Engineer: A loop tyrosine, flanked in sequence by a glycine, sits in our site on NsrR, a bacterial transcriptional repressor.

The target is: MQLTSFTDYGLRALIYLATLPEGELASISKVTEIYSVSRNHMVKIINRLGQLGYVETVRGKNGGIRLGMPADQIVLGDVVRAIEPLQIVNCSEDFCHITPACRLKGILDSARLAFLAELDRHTLASLISDNPPLRVLLDRPVA

The starting minibinder is: GGEETEEEARRRATRARRASRELVRLMREAAARGDGRAAERYRRQILRILRANPDLKAFRFNVVGIMDRLRARLQ

The predicted pose of the binder on its target:
């Protein structure tokens, strides 16, 4: 199972922004350099995260992007629910004739909920807390 | 006038999202301490902001989902 590229880089962008000191802004170009992702793709991701409230864009000469809320309030399960399409199988009656009696959908829904429940136990802050190796890999000062 | 400029709409949206985020923080704290009455008061204030800003569809979807999950933890 693999998250979409959009969700993968969305989470990575949030992780980078969480390493910024209070008040510091990042450029989209810096994020694209760190993760080697196209600017067009990252702009779409940042715009979506901004619409959802996870990223704040500051316009103007000294502008940039930063987290739209404190990292300890960004629950990983909430982010994934907001940006990842989580339909595992197509069980609509137009696609699958056994849908009314299909136990597979129920089992897969339970698996999806278990996946999200694990992510609900973690915040963005917990990924960066006491994690100097991560800061080095993101080209950030260590402590 | 009756027509809001693009710049005015952007500023309104920024203020609405910021106000809603602060209330979500307070709601989360209330839920964590088991204060269902305070959590419900914050939820109502958030819904009032979202109703006044119907153009913030993605934000509303996200915030409503968060509030529903916080309410579920109070059960």
């Amino acid at each position: 199972m693999q998250l979409t590229s959009f969700t993968d880089y969305g989470l990575r962008a949030l992780i980078y922004l969480a390493t910024l000191p209070e008040g510091e802004l990042a450029s989209i170009s810096k994020v694209t350099e760190i993760y080697s992702v196209s600017r067009n793709h990252m702009v779409k991701i940042i715009n979506r995260l901004g619409q959802l409230g996870y990223v704040e864009t500051v316009r103007g000469k000294n502008g940039g992007i930063r987290l739209g809320m404190p990292a300890d309030q960004i629950v990983l399960g909430d982010v994934v629910r907001a940006i990842e399409p989580l339909q595992i199988v197509n069980c609509s009656e137009d696609f699958c004739h056994i849908t009314p009696a299909c136990r597979l959908k129920g089992i897969l829904d339970s698996a999806r909920l278990a996946f999200l429940a694990e992510l609900d136990r973690h915040t963005l802050a917990s990924l960066i807390s006491d994690n100097p190796p991560l800061r080095v890999l993101l080209d950030r000062p260590v402590a | 006038g009756g027509e809001e400029t693009e710049e005015e709409a952007r500023r309104r949206a920024t203020r609405a999202r910021r106000a809603s985020r602060e209330l979500v923080r307070l709601m989360r704290e209330a839920a964590a301490r088991g204060d269902g009455r305070a959590a419900e008061r914050y939820r109502r204030q958030i819904l009032r902001i979202l109703r006044a800003n119907p153009d913030l569809k993605a934000f509303r979807f996200n915030v409503v989902g968060i509030m529903d999950r916080l309410r579920a933890r109070l059960q």

Analyst: Every structure and binding effect here is a model's prediction, not an experimental result. Substitutions are always in the binder, and they carry forward only if the variant outranks the incumbent, the best design so far.

Engineer: What does Phe59Leu do in helix 3?

Analyst: It ranks far worse. Phe59 rests on target Leu52 and Gly53 and makes a backbone hydrogen bond with target Gln51. With leucine, the binder cannot be placed reliably, suggesting that this patch needs the broad aromatic face.

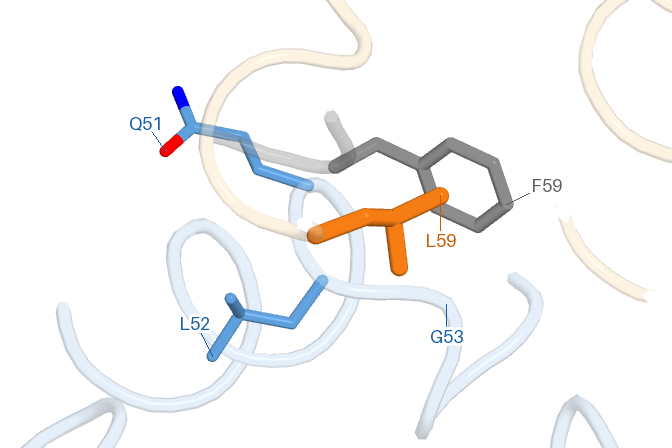
Phe59Leu beside target Gln51, Leu52 and Gly53, with the old side chain gray, the new orange and target residues blue. Each close-up shows one of several predicted models, with close polar atoms joined by dashes; the discussion ignores those that don't recur across predictions.

Engineer: And Arg10His, in helix 1?

Analyst: It is predicted to bind more tightly and becomes the incumbent. Arg10 lies against target Arg59, positive against positive. Histidine keeps that packing, probably eases the repulsion, and hydrogen-bonds to the backbone of target Thr57.

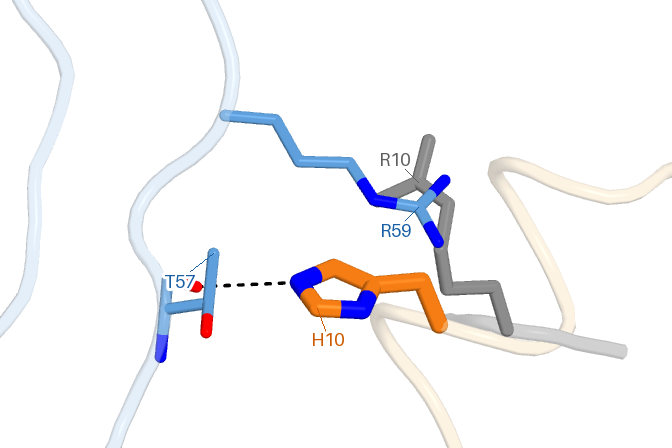
Arg10His beside target Thr57 and Arg59.

Engineer: How about Arg18Lys in helix 1 with Arg73Tyr in helix 3?

Analyst: The calculation disfavors the pair. Lysine keeps the charge but loses Arg18's salt bridge to target Glu56, perhaps for lack of reach. Position 73 has little contact either way.

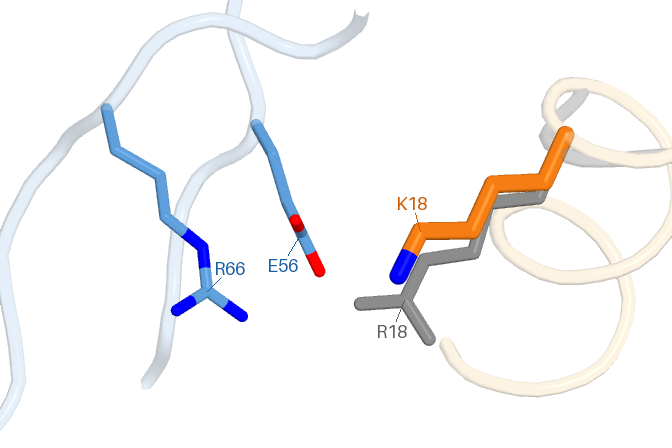
Arg18Lys beside target Glu56 and Arg66.

Engineer: What of His10Asp with Arg17Ser, both in helix 1?

Analyst: That variant ranks far worse, with no dependable docking. Aspartate might seem to suit target Arg59, but it removes the ring that packs there and bonds to target Thr57. Arg17 only grazes the target, though its replacement may also matter.

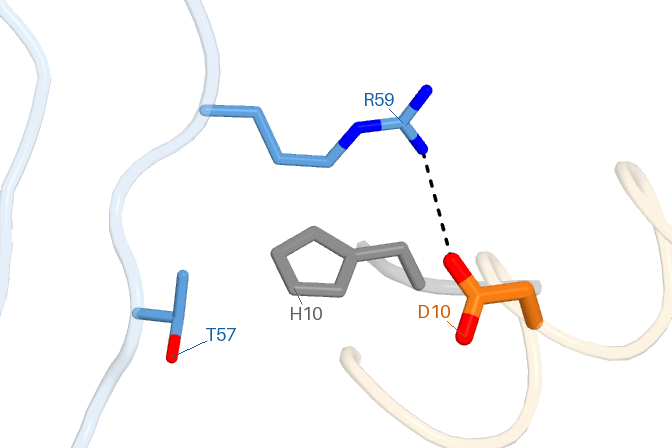
His10Asp beside target Thr57 and Arg59.

Engineer: And Glu7Leu with Arg17Val, on the same helix?

Analyst: Expect a much weaker binder. Both original residues merely brush the target, so their own contacts explain little. Elsewhere, His10 loses its bond to target Thr57, and Arg21 leaves target Pro70.

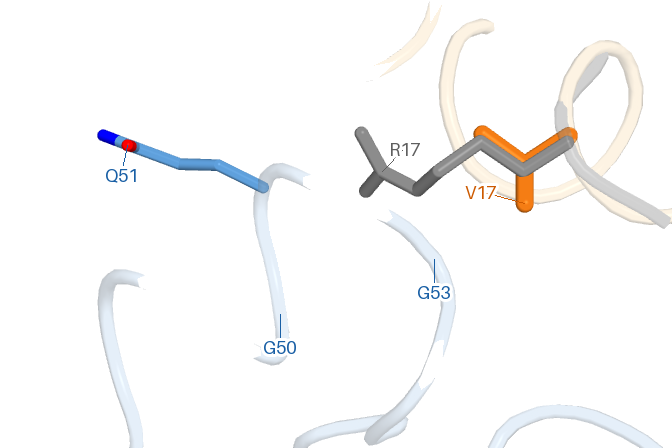
Arg17Val beside target Gly50, Gln51 and Gly53.

Engineer: Farther along helix 1, what about Arg25Asn with Arg28Phe?

Analyst: This round is strongly disfavored by the calculation. In the incumbent, Arg25 leans on target Gln73 and Arg28 forms a salt bridge with target Asp78. Without these long, positive side chains, no convincing complex emerges.

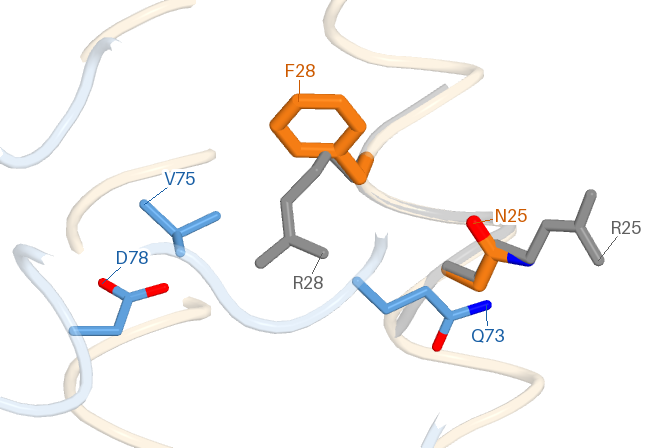
Arg28Phe and Arg25Asn, overlaid on the earlier pose, near target Gln73, Val75 and Asp78.

Engineer: How does Glu7Leu fare alongside Arg69Leu in helix 3?

Analyst: It ranks far worse, and its placement is uncertain. Arg69 pairs with target Asp78 and lies along target Arg81. Leucine cannot form that salt bridge, a plausible cost, although Glu7Leu may contribute.

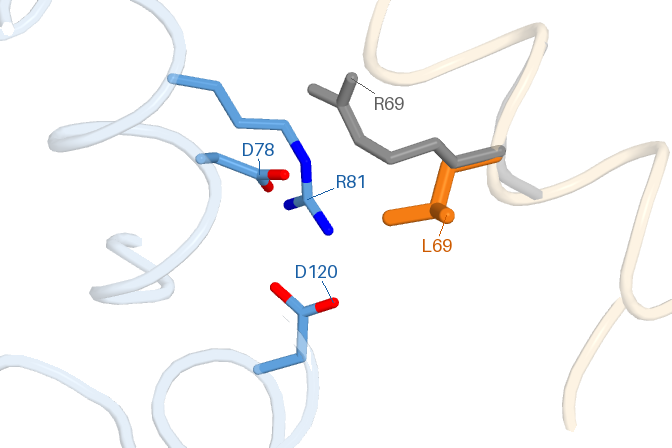
Arg69Leu, overlaid on the earlier pose, near target Asp78, Arg81 and Asp120.

Engineer: What about Arg17Lys with Arg21Met, in helix 1?

Analyst: This is expected to be a much stronger binder, and both substitutions carry forward. Lys17 hydrogen-bonds to the backbone of target Gly50, which arginine only skims. Met21 gives up a bond to target Gly68 but offers nonpolar packing against target Met69. Binder Thr14 also settles against target Glu56. Neither substitution can take sole credit.

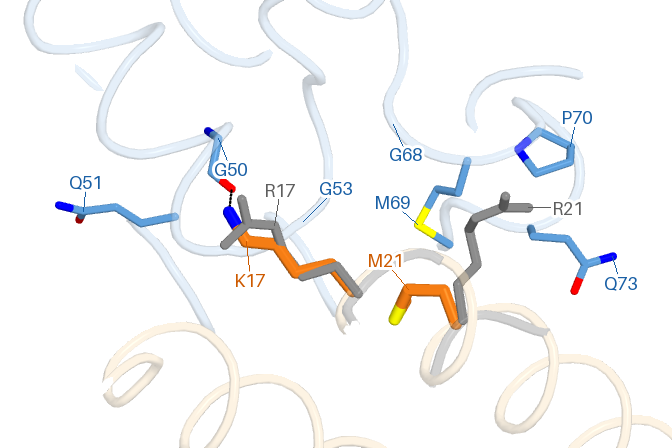
Arg21Met and Arg17Lys near target Gly50, Gly68 and Met69.

Engineer: And Arg69Met alone?

Analyst: It is predicted to bind more weakly. Methionine preserves the packing against target Arg81 but drops the salt bridge to target Asp78. That bridge apparently outweighs any repulsion between the two arginines.

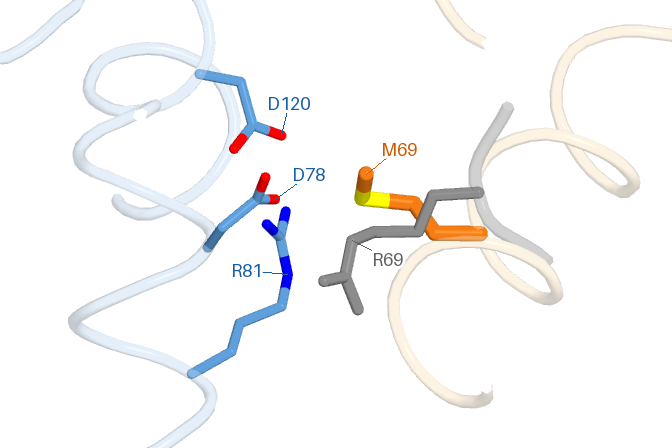
Arg69Met beside target Asp78, Arg81 and Asp120.

Engineer: What happens with Ile66Arg and Arg69Trp, both in helix 3?

Analyst: They rank far worse, leaving no trustworthy binding arrangement. Both original residues meet target Asp78, Ile66 by packing and Arg69 by charge. An arginine at 66 evidently cannot compensate in this combination.

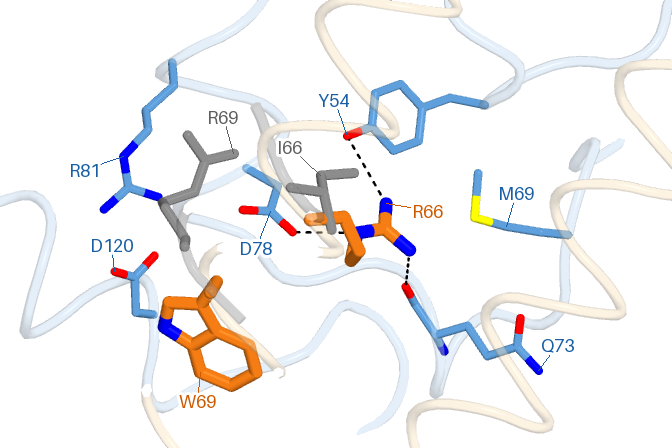
Ile66Arg and Arg69Trp near target Tyr54, Asp78 and Arg81.

Engineer: And Phe59Thr with Arg69Gln?

Analyst: The calculation heavily disfavors them. Threonine keeps the backbone bond to target Gln51 and adds another hydrogen bond there, but loses the ring's packing. Glutamine touches target Arg81 without bridging to target Asp78. The extra bond seems poor payment for those losses.

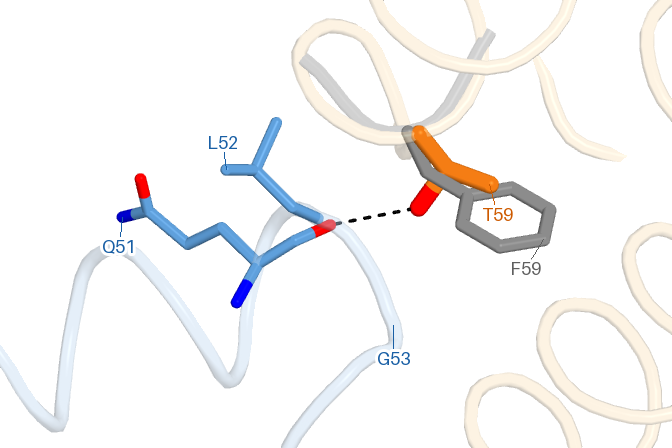
Phe59Thr beside target Gln51, Leu52 and Gly53.

Engineer: Early in helix 1, what do Glu6Tyr and Glu7Phe do?

Analyst: They rank worse. Both rings lie against target Arg59, and the tyrosine hydrogen-bonds to it, but the salt bridge that Glu7 makes there in this incumbent disappears. Opposite charge appears to serve better here.

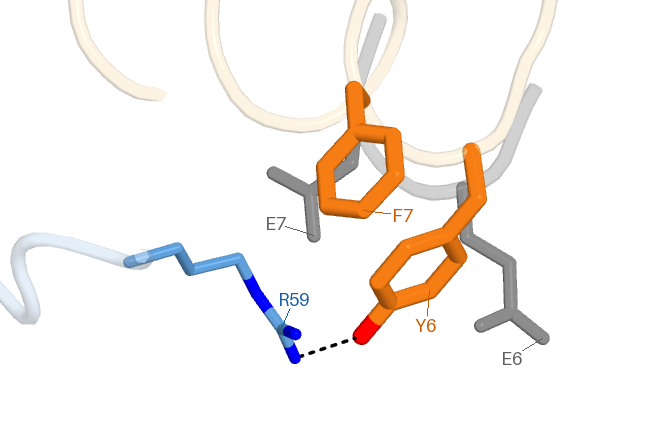
Glu6Tyr and Glu7Phe beside target Arg59.

Engineer: How about Thr14Tyr in helix 1 with Asn62Trp in helix 3?

Analyst: Predicted binding is far weaker, with no settled docking. Asn62 hydrogen-bonds to target Tyr54 and the backbone of target Leu52, while Thr14 sits against target Glu56. Large rings may simply not fit at one or both positions.

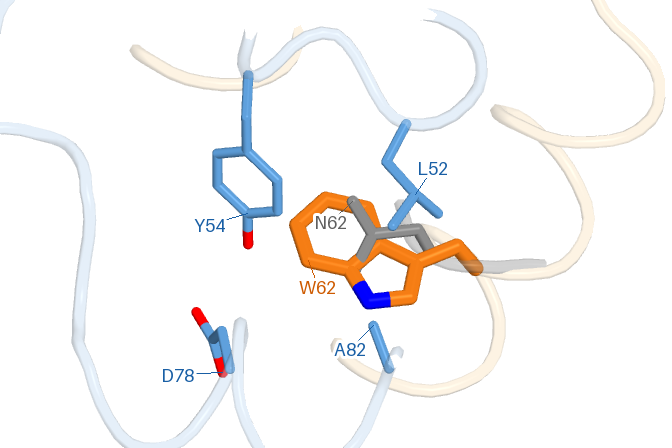
Asn62Trp beside target Leu52, Tyr54, Asp78 and Ala82.

Engineer: And Arg69Tyr by itself?

Analyst: It ranks far worse. Tyrosine contacts target Arg81 and gains a hydrogen bond to target Asp120. Like methionine, though, it is uncharged, again suggesting that target Asp78 needs a positive partner here.

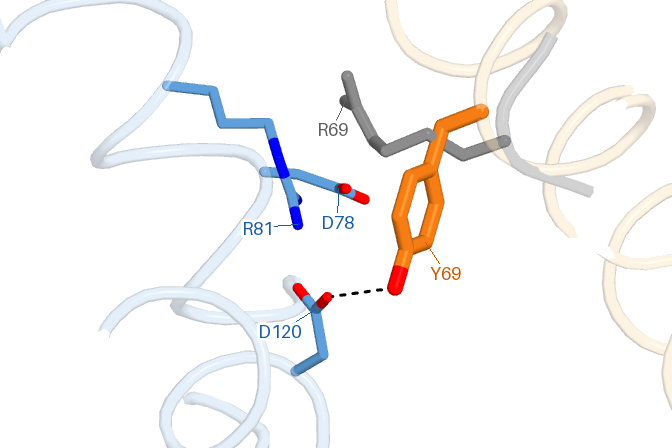
Arg69Tyr beside target Asp78, Arg81 and Asp120.

Engineer: What of His10Arg with Ile66Lys?

Analyst: That pair is expected to give a much weaker binder. Lys66 bonds to target Tyr54 and Asp78, but binder Arg28 loses its own bridge to that aspartate, so the gain may be only an exchange. Arg10 also restores the like-charge pairing with target Arg59 and forfeits the bond to target Thr57.

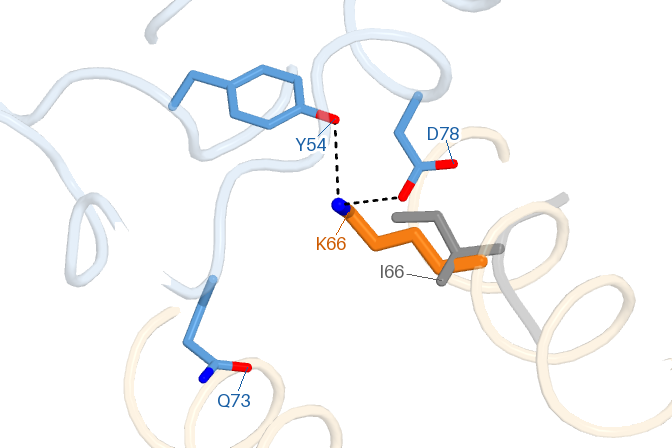
Ile66Lys beside target Tyr54, Gln73 and Asp78.

Engineer: And His10Phe with Met21Trp?

Analyst: The calculation favors this variant, making it the incumbent. Phe10 covers target Thr57 and Arg59, though without histidine's hydrogen bond. Trp21 retains contact with target Met69, rests on target Gly53 and bonds to that glycine's backbone, while its own backbone bonds to target Gln73. Glycine's exposed backbone plausibly suits a flat ring with a hydrogen-bond donor, but the round isolates neither substitution.

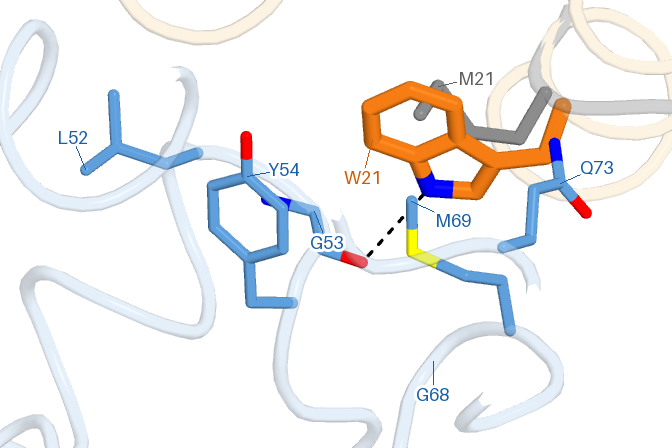
Met21Trp near target Gly53, Tyr54, Met69 and Gln73.

Engineer: What about Trp21Phe with Asn62Gln?

Analyst: Together they rank far worse. Phenylalanine still packs but lacks the ring NH to bond with target Gly53. Glutamine keeps asparagine's hydrogen bonds, yet binder Ala58 and Phe59 lose their hold on target Gln51. Its extra length may nudge helix 3.

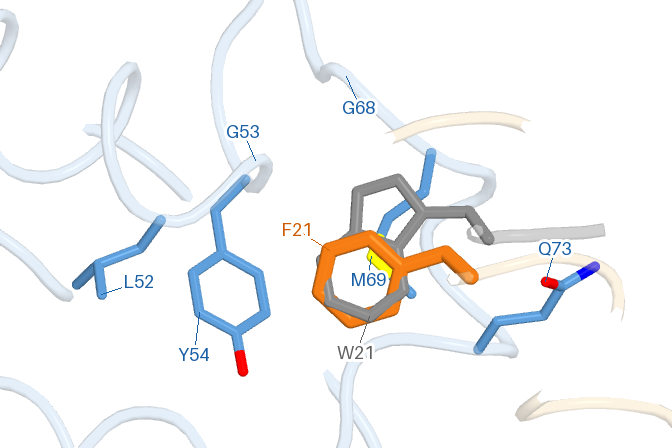
Trp21Phe near target Gly53, Tyr54 and Met69.

Engineer: And Ala9Arg with Thr14Lys, in helix 1?

Analyst: The ranking is essentially unchanged, so the incumbent stays. Position 9 makes no lasting contact either way. Lys14 adds a salt bridge to target Glu56, perhaps of little value because binder Arg18 already supplies one.

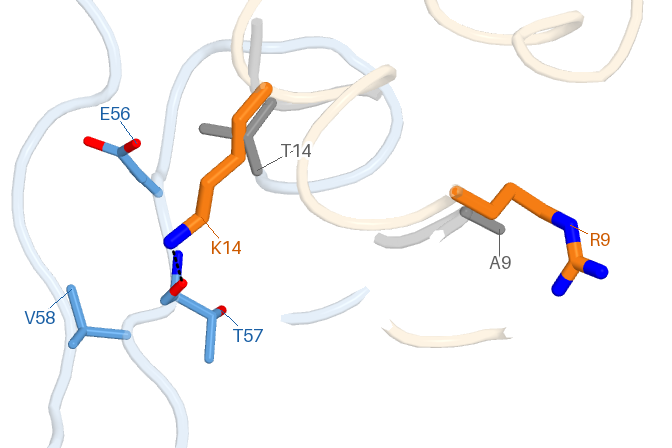
Thr14Lys and Ala9Arg near target Glu56, Thr57 and Val58.

Engineer: Which design is best overall?

Analyst: The one carrying Arg10Phe, Arg17Lys and Arg21Trp relative to the start. It ranks far better than the starting design, and its interface is confidently predicted.

Its sequence is: GGEETEEEAFRRATRAKRASWELVRLMREAAARGDGRAAERYRRQILRILRANPDLKAFRFNVVGIMDRLRARLQ

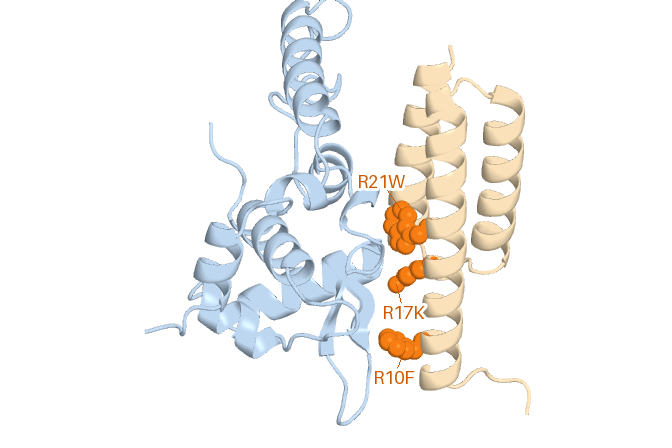
The final complex, with the target pale blue, the binder pale orange and side chains that differ from the start as orange spheres.

Engineer: So what does this target want from a binder?

Analyst: On helix 1, the predictions favor an uncharged ring at 10 against target Thr57 and Arg59, with glutamates at 6 and 7 pairing with that arginine. They favor Lys17 and Trp21 bonding to the backbones of target Gly50 and Gly53, although each arrives alongside another substitution. Arg18 pairs with target Glu56, Arg25 rests on target Gln73, and Arg28 bridges to target Asp78.

On helix 3, they favor aromatic Phe59 by target Gln51 and Gly53, compact, polar Asn62 at target Leu52 and Tyr54, and nonpolar Ile66 with positive Arg69 at target Asp78. They argue against charge at 10, smaller side chains at 59, larger ones at 62 and neutral ones at 69. Above all, they disfavor giving up an existing salt bridge, even when the replacement makes new contacts.